The target is arsenate reductase 2.2 from a flowering plant (Magnoliopsida), and the sequence used here may represent one domain of the protein. The site is a largely helical surface bordered by loops and part of a strand, and the binder is a nanobody.

Target sequence: MARGVSYVSAAQLVPMLRDPRIAVVDVRDEERIYDAHIAGSHHYASDSFGERLPELAQATKGKETLVFHCALSKVRGPSCAQMYLDYLSEADEDSDVKNIMVLERGFNGWELSGRPVCRCKDAPCKGVCS

Starting nanobody: EVQLAESGGGLVEPGGSLRLSCAASGRIDDILRLGWGRQAPGKQRELVATIYILGYTRYVDSVKGRFTISRDNAKNTVYLQMNSLKPEDTAVYYCNAVEFNEGLLLEESWGQGTQVTVSS

In silico complex, binder last:
Amino acid sequence: MARGVSYVSAAQLVPMLRDPRIAVVDVRDEERIYDAHIAGSHHYASDSFGERLPELAQATKGKETLVFHCALSKVRGPSCAQMYLDYLSEADEDSDVKNIMVLERGFNGWELSGRPVCRCKDAPCKGVCS
Amino acid sequence: EVQLAESGGGLVEPGGSLRLSCAASGRIDDILRLGWGRQAPGKQRELVATIYILGYTRYVDSVKGRFTISRDNAKNTVYLQMNSLKPEDTAVYYCNAVEFNEGLLLEESWGQGTQVTVSS
């Protein structure tokens, strides 16, 4: 069973993104449309997140770590991460997920620290952004 | 850490209703998950109803349609409306909160509990 929700810094997340068993889940709402994003991240907007839990589970099948974030990771990111942990505890018996994390300071902190961003309009993002 | 104090328990006949209240020591509008758990004699505590900061609710199957969790941020209070009560709902009911702490982990808090007894 996965432990509780913890957070990860942008500096820690950068090397983790090379691991194909890591998924980043972006729960921003309208900001995802306007702003850049982390390459390869899955978009599950917070305002519909609770209805899309089985969809997220299917899309991240085989992943061992999910890293959630919103703009600042103060409200939407942590809440969706906890909601998903609760979902896995009750419904998803086949999950490979061992860690559920929140990107501290969210996308805004990631971008302000100068880390790479993607501006593609693909849904979903294919992770091949410049 | 938030401190939680439950009230509203009591003795009620099968089919009856009770409304539990949970007073929080601080603001609840930034608490990530609020909930109610219960522990019957000889059983493990189970979380039966939750409300997330984003407004979503979850219920275990045994209480769906009968129990409703809600919150009033202005009063720093969480409620559990329990309708159509059954003898198997007899338990100590605990208020629950999950907050993000500075130690990189979500912190879970529980109240002292309030007894609910459903018996004819």
């Amino acid at each position: 069973m996965a432990r509780g929700v913890s957070y990860v810094s942008a500096a820690q997340l950068v090397p983790m993104l090379r691991d194909p068993r890591i998924a980043v889940v972006d729960v921003r709402d309208e900001e995802r449309i306007y702003d850049a994003h982390i390459a390869g991240s899955h978009h599950y907007a917070s305002d519909s997140f609770g209805e899309r839990l089985p969809e997220l589970a299917q899309a991240t099948k085989g992943k061992e770590t999910l890293v959630f974030h919103c703009a600042l990771s103060k409200v939407r990111g942590p809440s969706c991460a906890q909601m998903y942990l609760d979902y896995l505890s009750e419904a998803d018996e086949d999950s490979d997920v061992k860690n559920i994390m929140v990107l501290e300071r969210g996308f805004n902190g990631w971008e302000l620290s100068g880390r790479p961003v993607c501006r593609c309009k693909d849904a979903p993002c294919k992770g091949v952004c410049s | 850490e938030v401190q939680l104090a439950e009230s509203g328990g009591g003795l009620v006949e099968p089919g009856g209703s009770l409304r539990l209240s949970c007073a929080a020591s601080g603001r609840i509008d930034d608490i990530l998950r609020l909930g109610w758990g219960r522990q019957a004699p000889g059983k493990q505590r189970e979380l039966v109803a939750t409300i997330y900061i984003l407004g979503y609710t979850r219920y275990v199957d045994s209480v769906k349609g009968r129990f409703t969790i809600s919150r009033d941020n202005a009063k720093n209070t969480v409620y559990l409306q329990m309708n159509s009560l059954k003898p198997e709902d007899t338990a100590v009911y605990y208020c629950n909160a999950v907050e993000f702490n500075e130690g990189l982990l979500l912190e879970e808090s529980w109240g002292q509990g309030t007894q609910v007894t459903v018996s004819s």

Every structure and binding effect described here is computed, not measured. Residues are numbered sequentially along each chain, not by an antibody scheme. Each variant is made from, and compared with, the best design so far, called the reference.

In the starting model, the binder's CDR1 places Leu32 against target Pro78 and Arg33 against Gln82 and Asp86. CDR2 presents Tyr52, Ile53, Leu54, Tyr56 and Arg58, while CDR3 reaches toward target Val5, Ser6 and Tyr7.

The predicted effect of Leu54→Glu on affinity is strongly detrimental. In the reference, this CDR2 leucine lies against target Arg76 and Ser79. A glutamate might seem a natural partner for the arginine, but the variant yields no reliable model of the complex. The cost of stripping water from a carboxylate may exceed anything gained by pairing charges, and leucine stays.

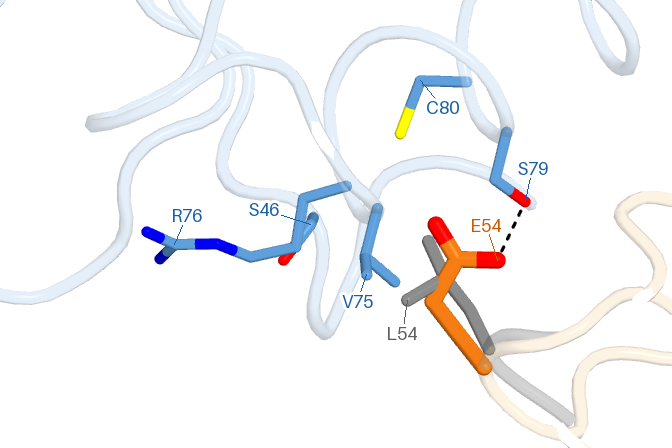
Binder Leu54→Glu, with the old side chain in gray, the new one in orange, and target residues including Arg76 and Ser79 in blue. In every panel, a dashed line is a polar contact in that particular model; the discussion ignores those that don't recur across predictions.

For Leu106→Phe, in short, better binding is predicted. Both side chains at this CDR3 position touch target Val5 and Gln82, so the broader aromatic ring may simply cover the same patch more fully. Elsewhere, binder Arg33 loses its packing against Gln82, and binder Tyr56 its hydrogen bond to Glu51. The variant nevertheless becomes the reference.

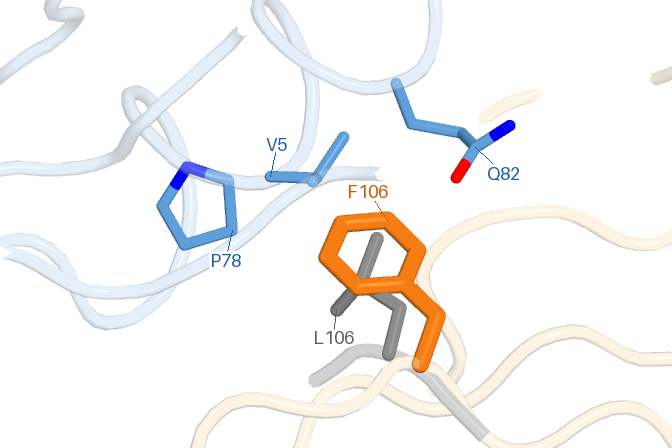
Binder Leu106→Phe beside target Val5, Pro78 and Gln82.

On this prediction, Leu32→Gln and Tyr52→Leu together would make binding much weaker. Leu32 in CDR1 rests on target Pro78 and Ser79, while Tyr52 in CDR2 touches Met83 and Asp86 and hydrogen-bonds to the latter. After the replacements, the binder cannot be placed with confidence. One change makes a hydrophobic contact polar and the other removes a ring and its hydroxyl. Either could be responsible, and neither is kept.

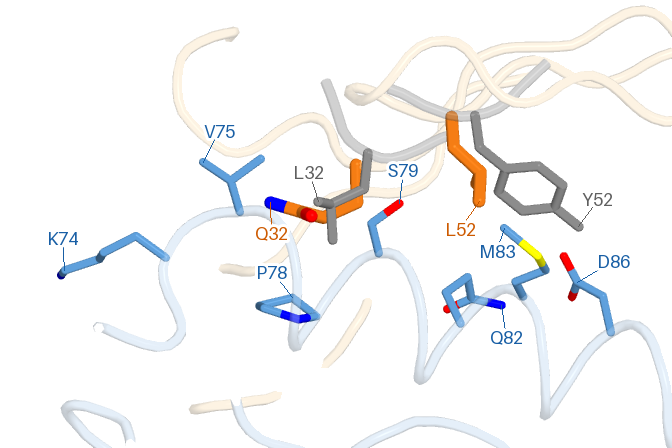
Binder Leu32→Gln and Tyr52→Leu, with target residues including Pro78, Ser79, Met83 and Asp86.

The variant Leu54→Asp gives a large predicted loss of affinity. Leucine's contacts with target Arg76 and Ser79 give way to an uncertain binding arrangement. Aspartate carries the same charge as glutamate on a shorter side chain, so their shared result suggests that the difficulty lies in the charge more than the reach. The reference is unchanged.

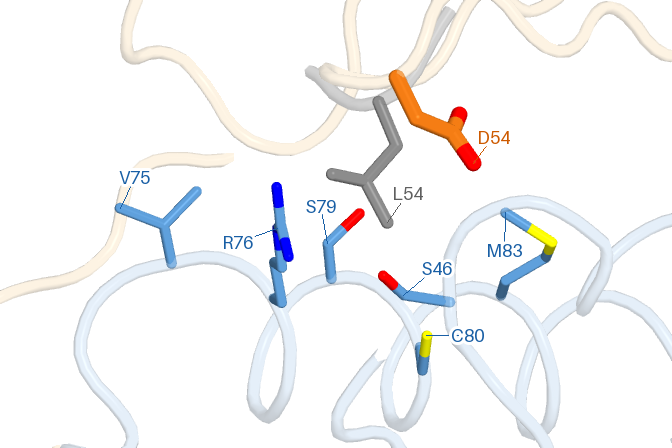
Binder Leu54→Asp among target residues including Ser46, Arg76 and Ser79.

It seems from the model that Tyr56→Arg, placed in the reference, is highly unfavorable to binding. This CDR2 tyrosine hydrogen-bonds to the target backbone from Ser46 through Gly50 and lies against Gly50 and Met83. Arginine can also donate hydrogen bonds, yet no dependable complex emerges. A flexible, charged chain is probably a poor substitute for a rigid ring holding a hydroxyl in place, and tyrosine is retained.

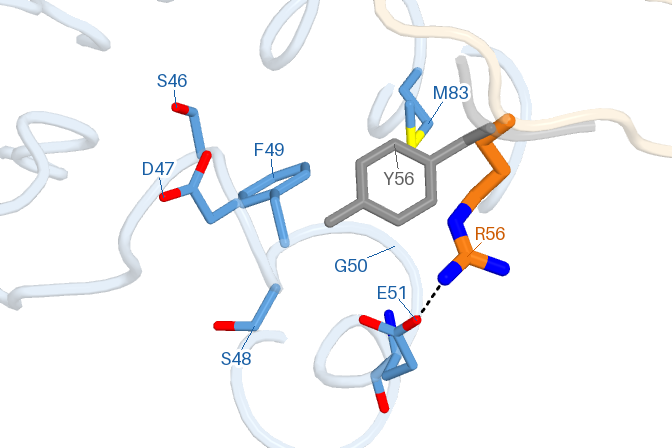
Binder Tyr56→Arg beside target Ser46 through Glu51 and Met83.

The expected effect of Asn101→Thr on affinity is detrimental. This CDR3 asparagine has no consistent contact with the target, and threonine only grazes target Tyr7. The contacts do not explain the loss, although a side chain branched close to the backbone could alter the shape of the loop. The replacement is dropped.

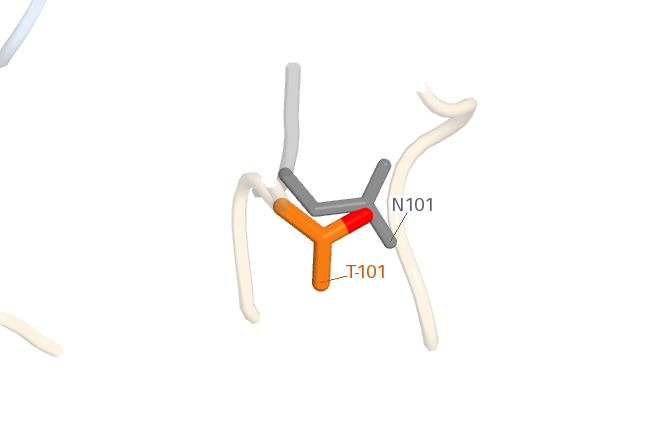
Binder Asn101→Thr, with no target residue near enough to be drawn.

For Ile53→Val with Leu54→Met, the short answer is better predicted binding. In CDR2, Val53 keeps isoleucine's contact with target Val75 and adds both packing and a backbone hydrogen bond with Ser79. Met54 retains leucine's contact with Ser79, leaves Arg76, and reaches Ser46 and Met83.

Neighboring binder residues adjust as well. Leu32 gains a backbone hydrogen bond to target Ser79, Arg33 again lies against Gln82, and Tyr56 meets Glu51. Meanwhile Tyr52 loses its packing against Asp86, and Tyr56 its bonds to the backbone of Ser46 and Asp47. A smaller residue beside a more flexible one may let the loop settle better, but their contributions cannot be separated. Both enter the reference.

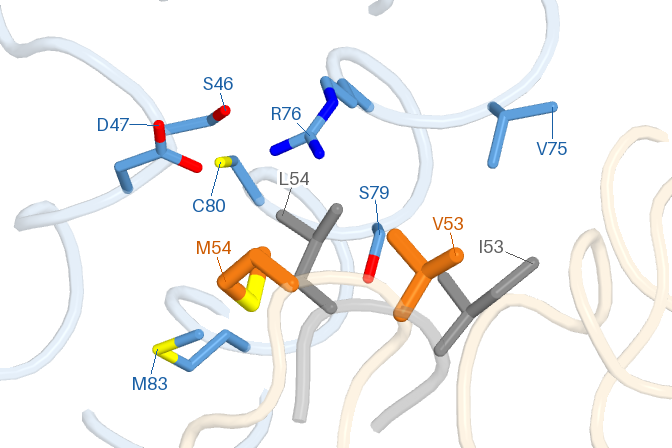
Binder Ile53→Val and Leu54→Met, with target residues including Ser46, Val75, Ser79 and Met83.

As modelled, Asp30→Lys would make binding weaker. The CDR1 aspartate only brushes target Val75, and lysine finds no lasting partner, while binder Tyr56 loses its contact with Glu51. These small changes offer little explanation, though a positive charge may be unwelcome near a site containing target Lys74 and Arg76. Aspartate stays.

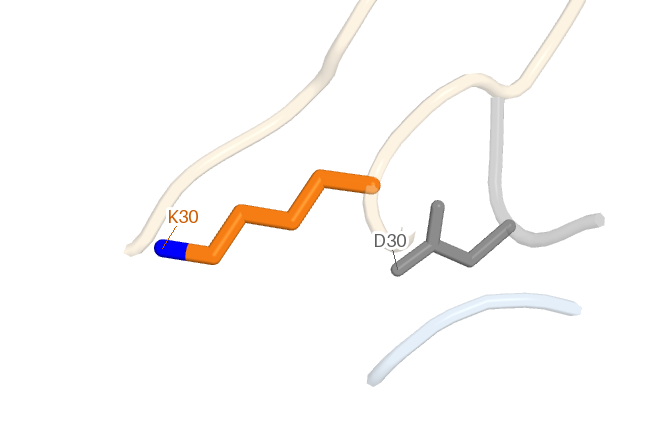
Binder Asp30→Lys, with the old binder laid onto the new pose and no target residue close enough to be drawn.

The variant Tyr56→Lys shows a large loss in predicted affinity. In the current reference, the tyrosine hydrogen-bonds to the backbone of target Gly50 and touches Gly50, Glu51 and Met83. With lysine, as with arginine, the binder has no well-defined placement. This supports the inference that a long cationic chain cannot do the work of the phenolic ring, which is kept.

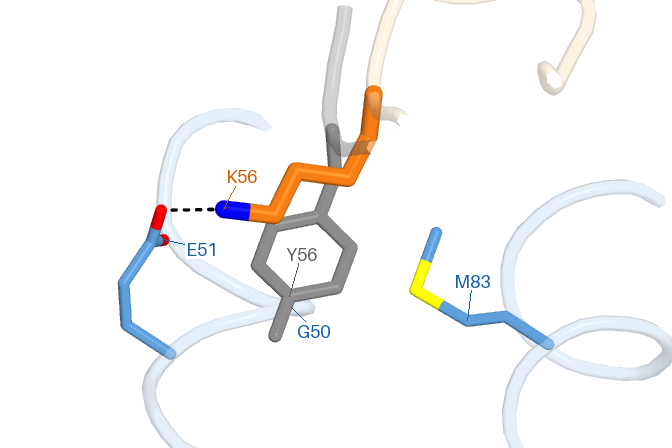
Binder Tyr56→Lys beside target Gly50, Glu51 and Met83.

Placed in the reference, Met54→Phe appears very unfavorable to predicted binding. Phenylalanine touches target Ser46 and Arg76 but gives up methionine's contacts with Ser79 and Met83. The binder also loses the backbone hydrogen bond from Val53 to Ser79, and the packing of Tyr52 against Gln82 and Tyr56 against Glu51. The rigid ring probably displaces CDR2, suggesting that shape matters here as well as hydrophobicity. Methionine remains.

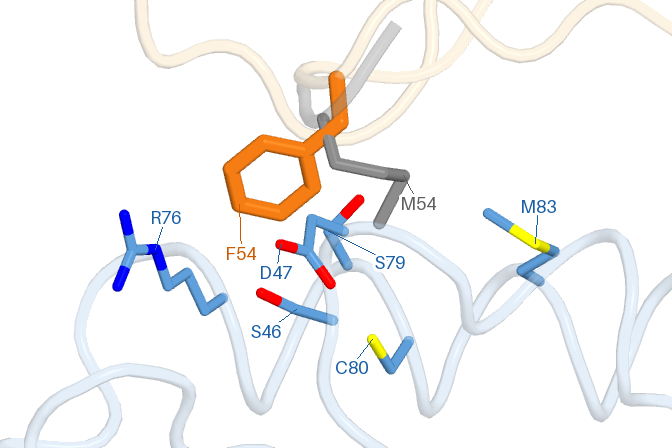
Binder Met54→Phe among target residues including Ser46, Arg76, Ser79 and Met83.

The computed effect of Arg33→Trp with Met54→Asn on affinity is severely detrimental. Arg33 in CDR1 lies against target Gln82 and Asp86 and forms a salt bridge with the aspartate, which tryptophan cannot do. Asparagine puts a short polar group where methionine meets Ser46, Ser79 and Met83. No trustworthy complex results, and the loss cannot be assigned to either replacement alone. Both are discarded.

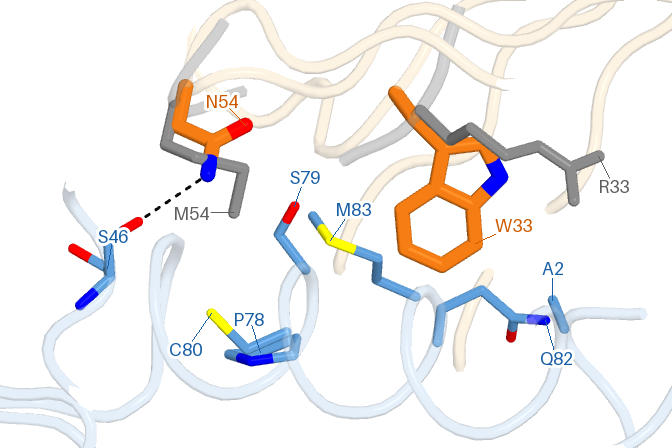
Binder Arg33→Trp and Met54→Asn, with target residues including Ser46, Ser79, Gln82 and Met83.

For Tyr52→Lys, in brief, much worse binding is expected. The tyrosine rests against target Gln82 and Met83 while hydrogen-bonding to Asp86. Lysine could in principle pair with that aspartate, but the model finds no convincing way to dock the variant. The ring's fit against the helix probably matters, and tyrosine stays.

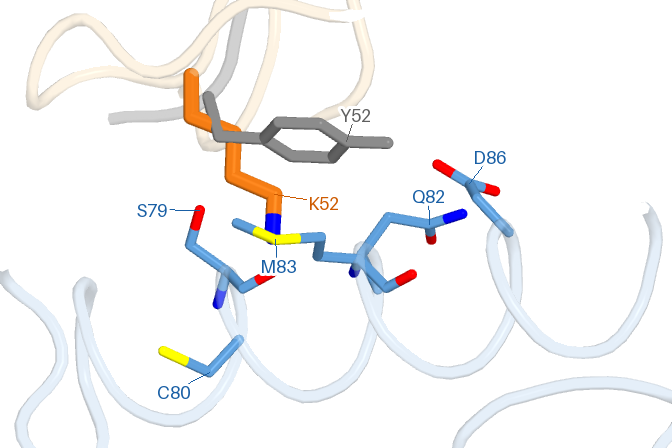
Binder Tyr52→Lys, with the variant laid onto the earlier design's pose near target Gln82, Met83 and Asp86.

According to the prediction, Tyr52→Trp with Leu105→Ile would make binding far weaker. Tryptophan is aromatic but larger than tyrosine, and it lacks the hydroxyl that bonds to target Asp86. Isoleucine changes the branching of a CDR3 residue that touches target Val5 and Ser6. The resulting complex is too uncertain to show new contacts. Crowding at position 52 is plausible but is not tested separately, and neither replacement is kept.

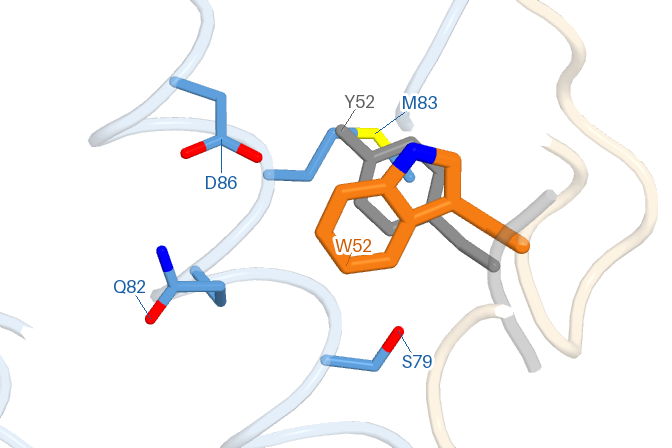
Binder Tyr52→Trp beside target Ser79, Gln82, Met83 and Asp86.

The variant Met54→Glu brings a steep predicted loss of affinity. Methionine fits against target Ser46, Ser79 and Met83, whereas glutamate leaves the binder without a reliable position. The side chains are similar in length, which again points to the cost of burying a charge. The reference stands.

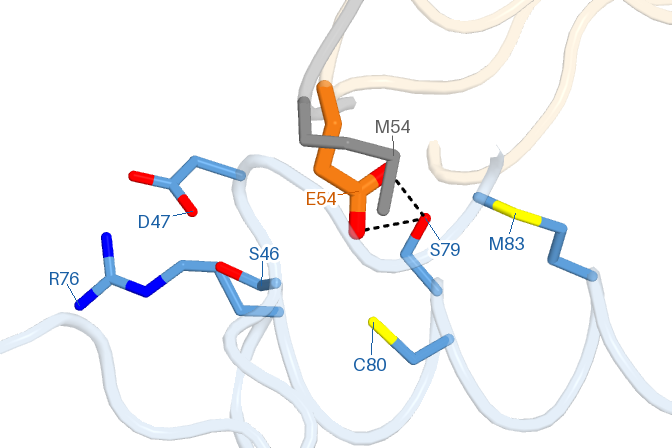
Binder Met54→Glu among target residues including Ser46, Arg76, Ser79 and Met83.

It seems that Phe100→Val, placed in the reference, is favorable to modelled binding. Although this CDR3 phenylalanine touches target Tyr7 and Pro78 in the starting design, it has no consistent contact in the current reference. Valine settles against Tyr7, while binder Leu104 gains contact with target Glu104 and binder Phe106 with Tyr7. Removing bulk may let the loop approach more closely. The replacement is carried forward.

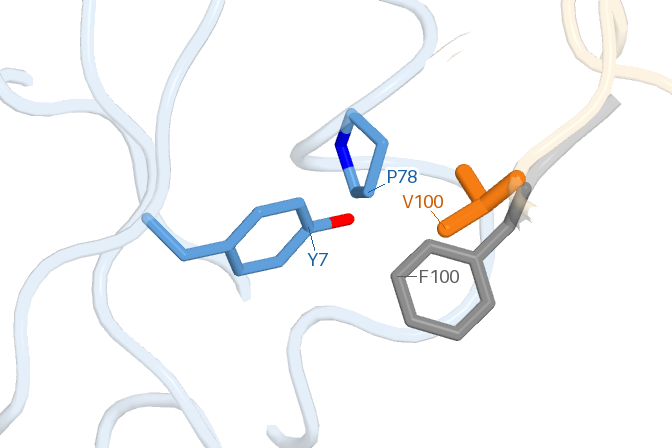
Binder Phe100→Val beside target Tyr7 and Pro78.

The best design overall combines Ile53→Val, Leu54→Met, Phe100→Val and Leu106→Phe. Its interface is modelled with confidence, and it is predicted to bind far better than the starting nanobody.

Final nanobody: EVQLAESGGGLVEPGGSLRLSCAASGRIDDILRLGWGRQAPGKQRELVATIYVMGYTRYVDSVKGRFTISRDNAKNTVYLQMNSLKPEDTAVYYCNAVEVNEGLLFEESWGQGTQVTVSS

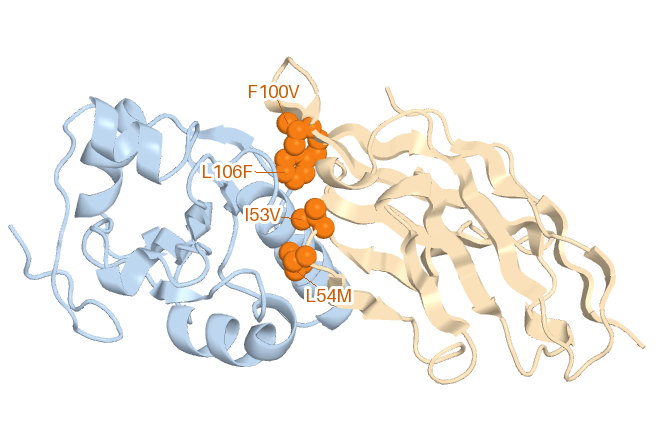
The whole final complex, with the target in pale blue, the binder in pale orange, and side chains that differ from the start as orange spheres.

The predictions favor a binder whose CDR2 fits closely against the target surface around Ser79, Gln82 and Met83. Tyrosine is preferred at binder positions 52 and 56, where it combines ring packing with hydrogen bonds to target Asp86 and the Gly50 backbone, respectively. Position 54 suits a flexible, nonpolar side chain, with methionine beside Val53 the best combination tried. Around this center, binder Leu32 covers target Val75, Pro78 and Ser79, and Arg33 and Arg58 form salt bridges with Asp86 and Glu90, although none of these binder residues is tested alone.

In CDR3, the predictions favor a compact valine at position 100 against target Tyr7, and phenylalanine at 106 across Val5, Tyr7, Pro78 and Gln82. They argue against acidic residues or a bulky ring at binder position 54, lysine at 52, and lysine or arginine at 56, even where an opposite charge lies nearby on the target. They also favor keeping binder Asp30 over lysine and Asn101 over threonine, although neither makes much direct contact.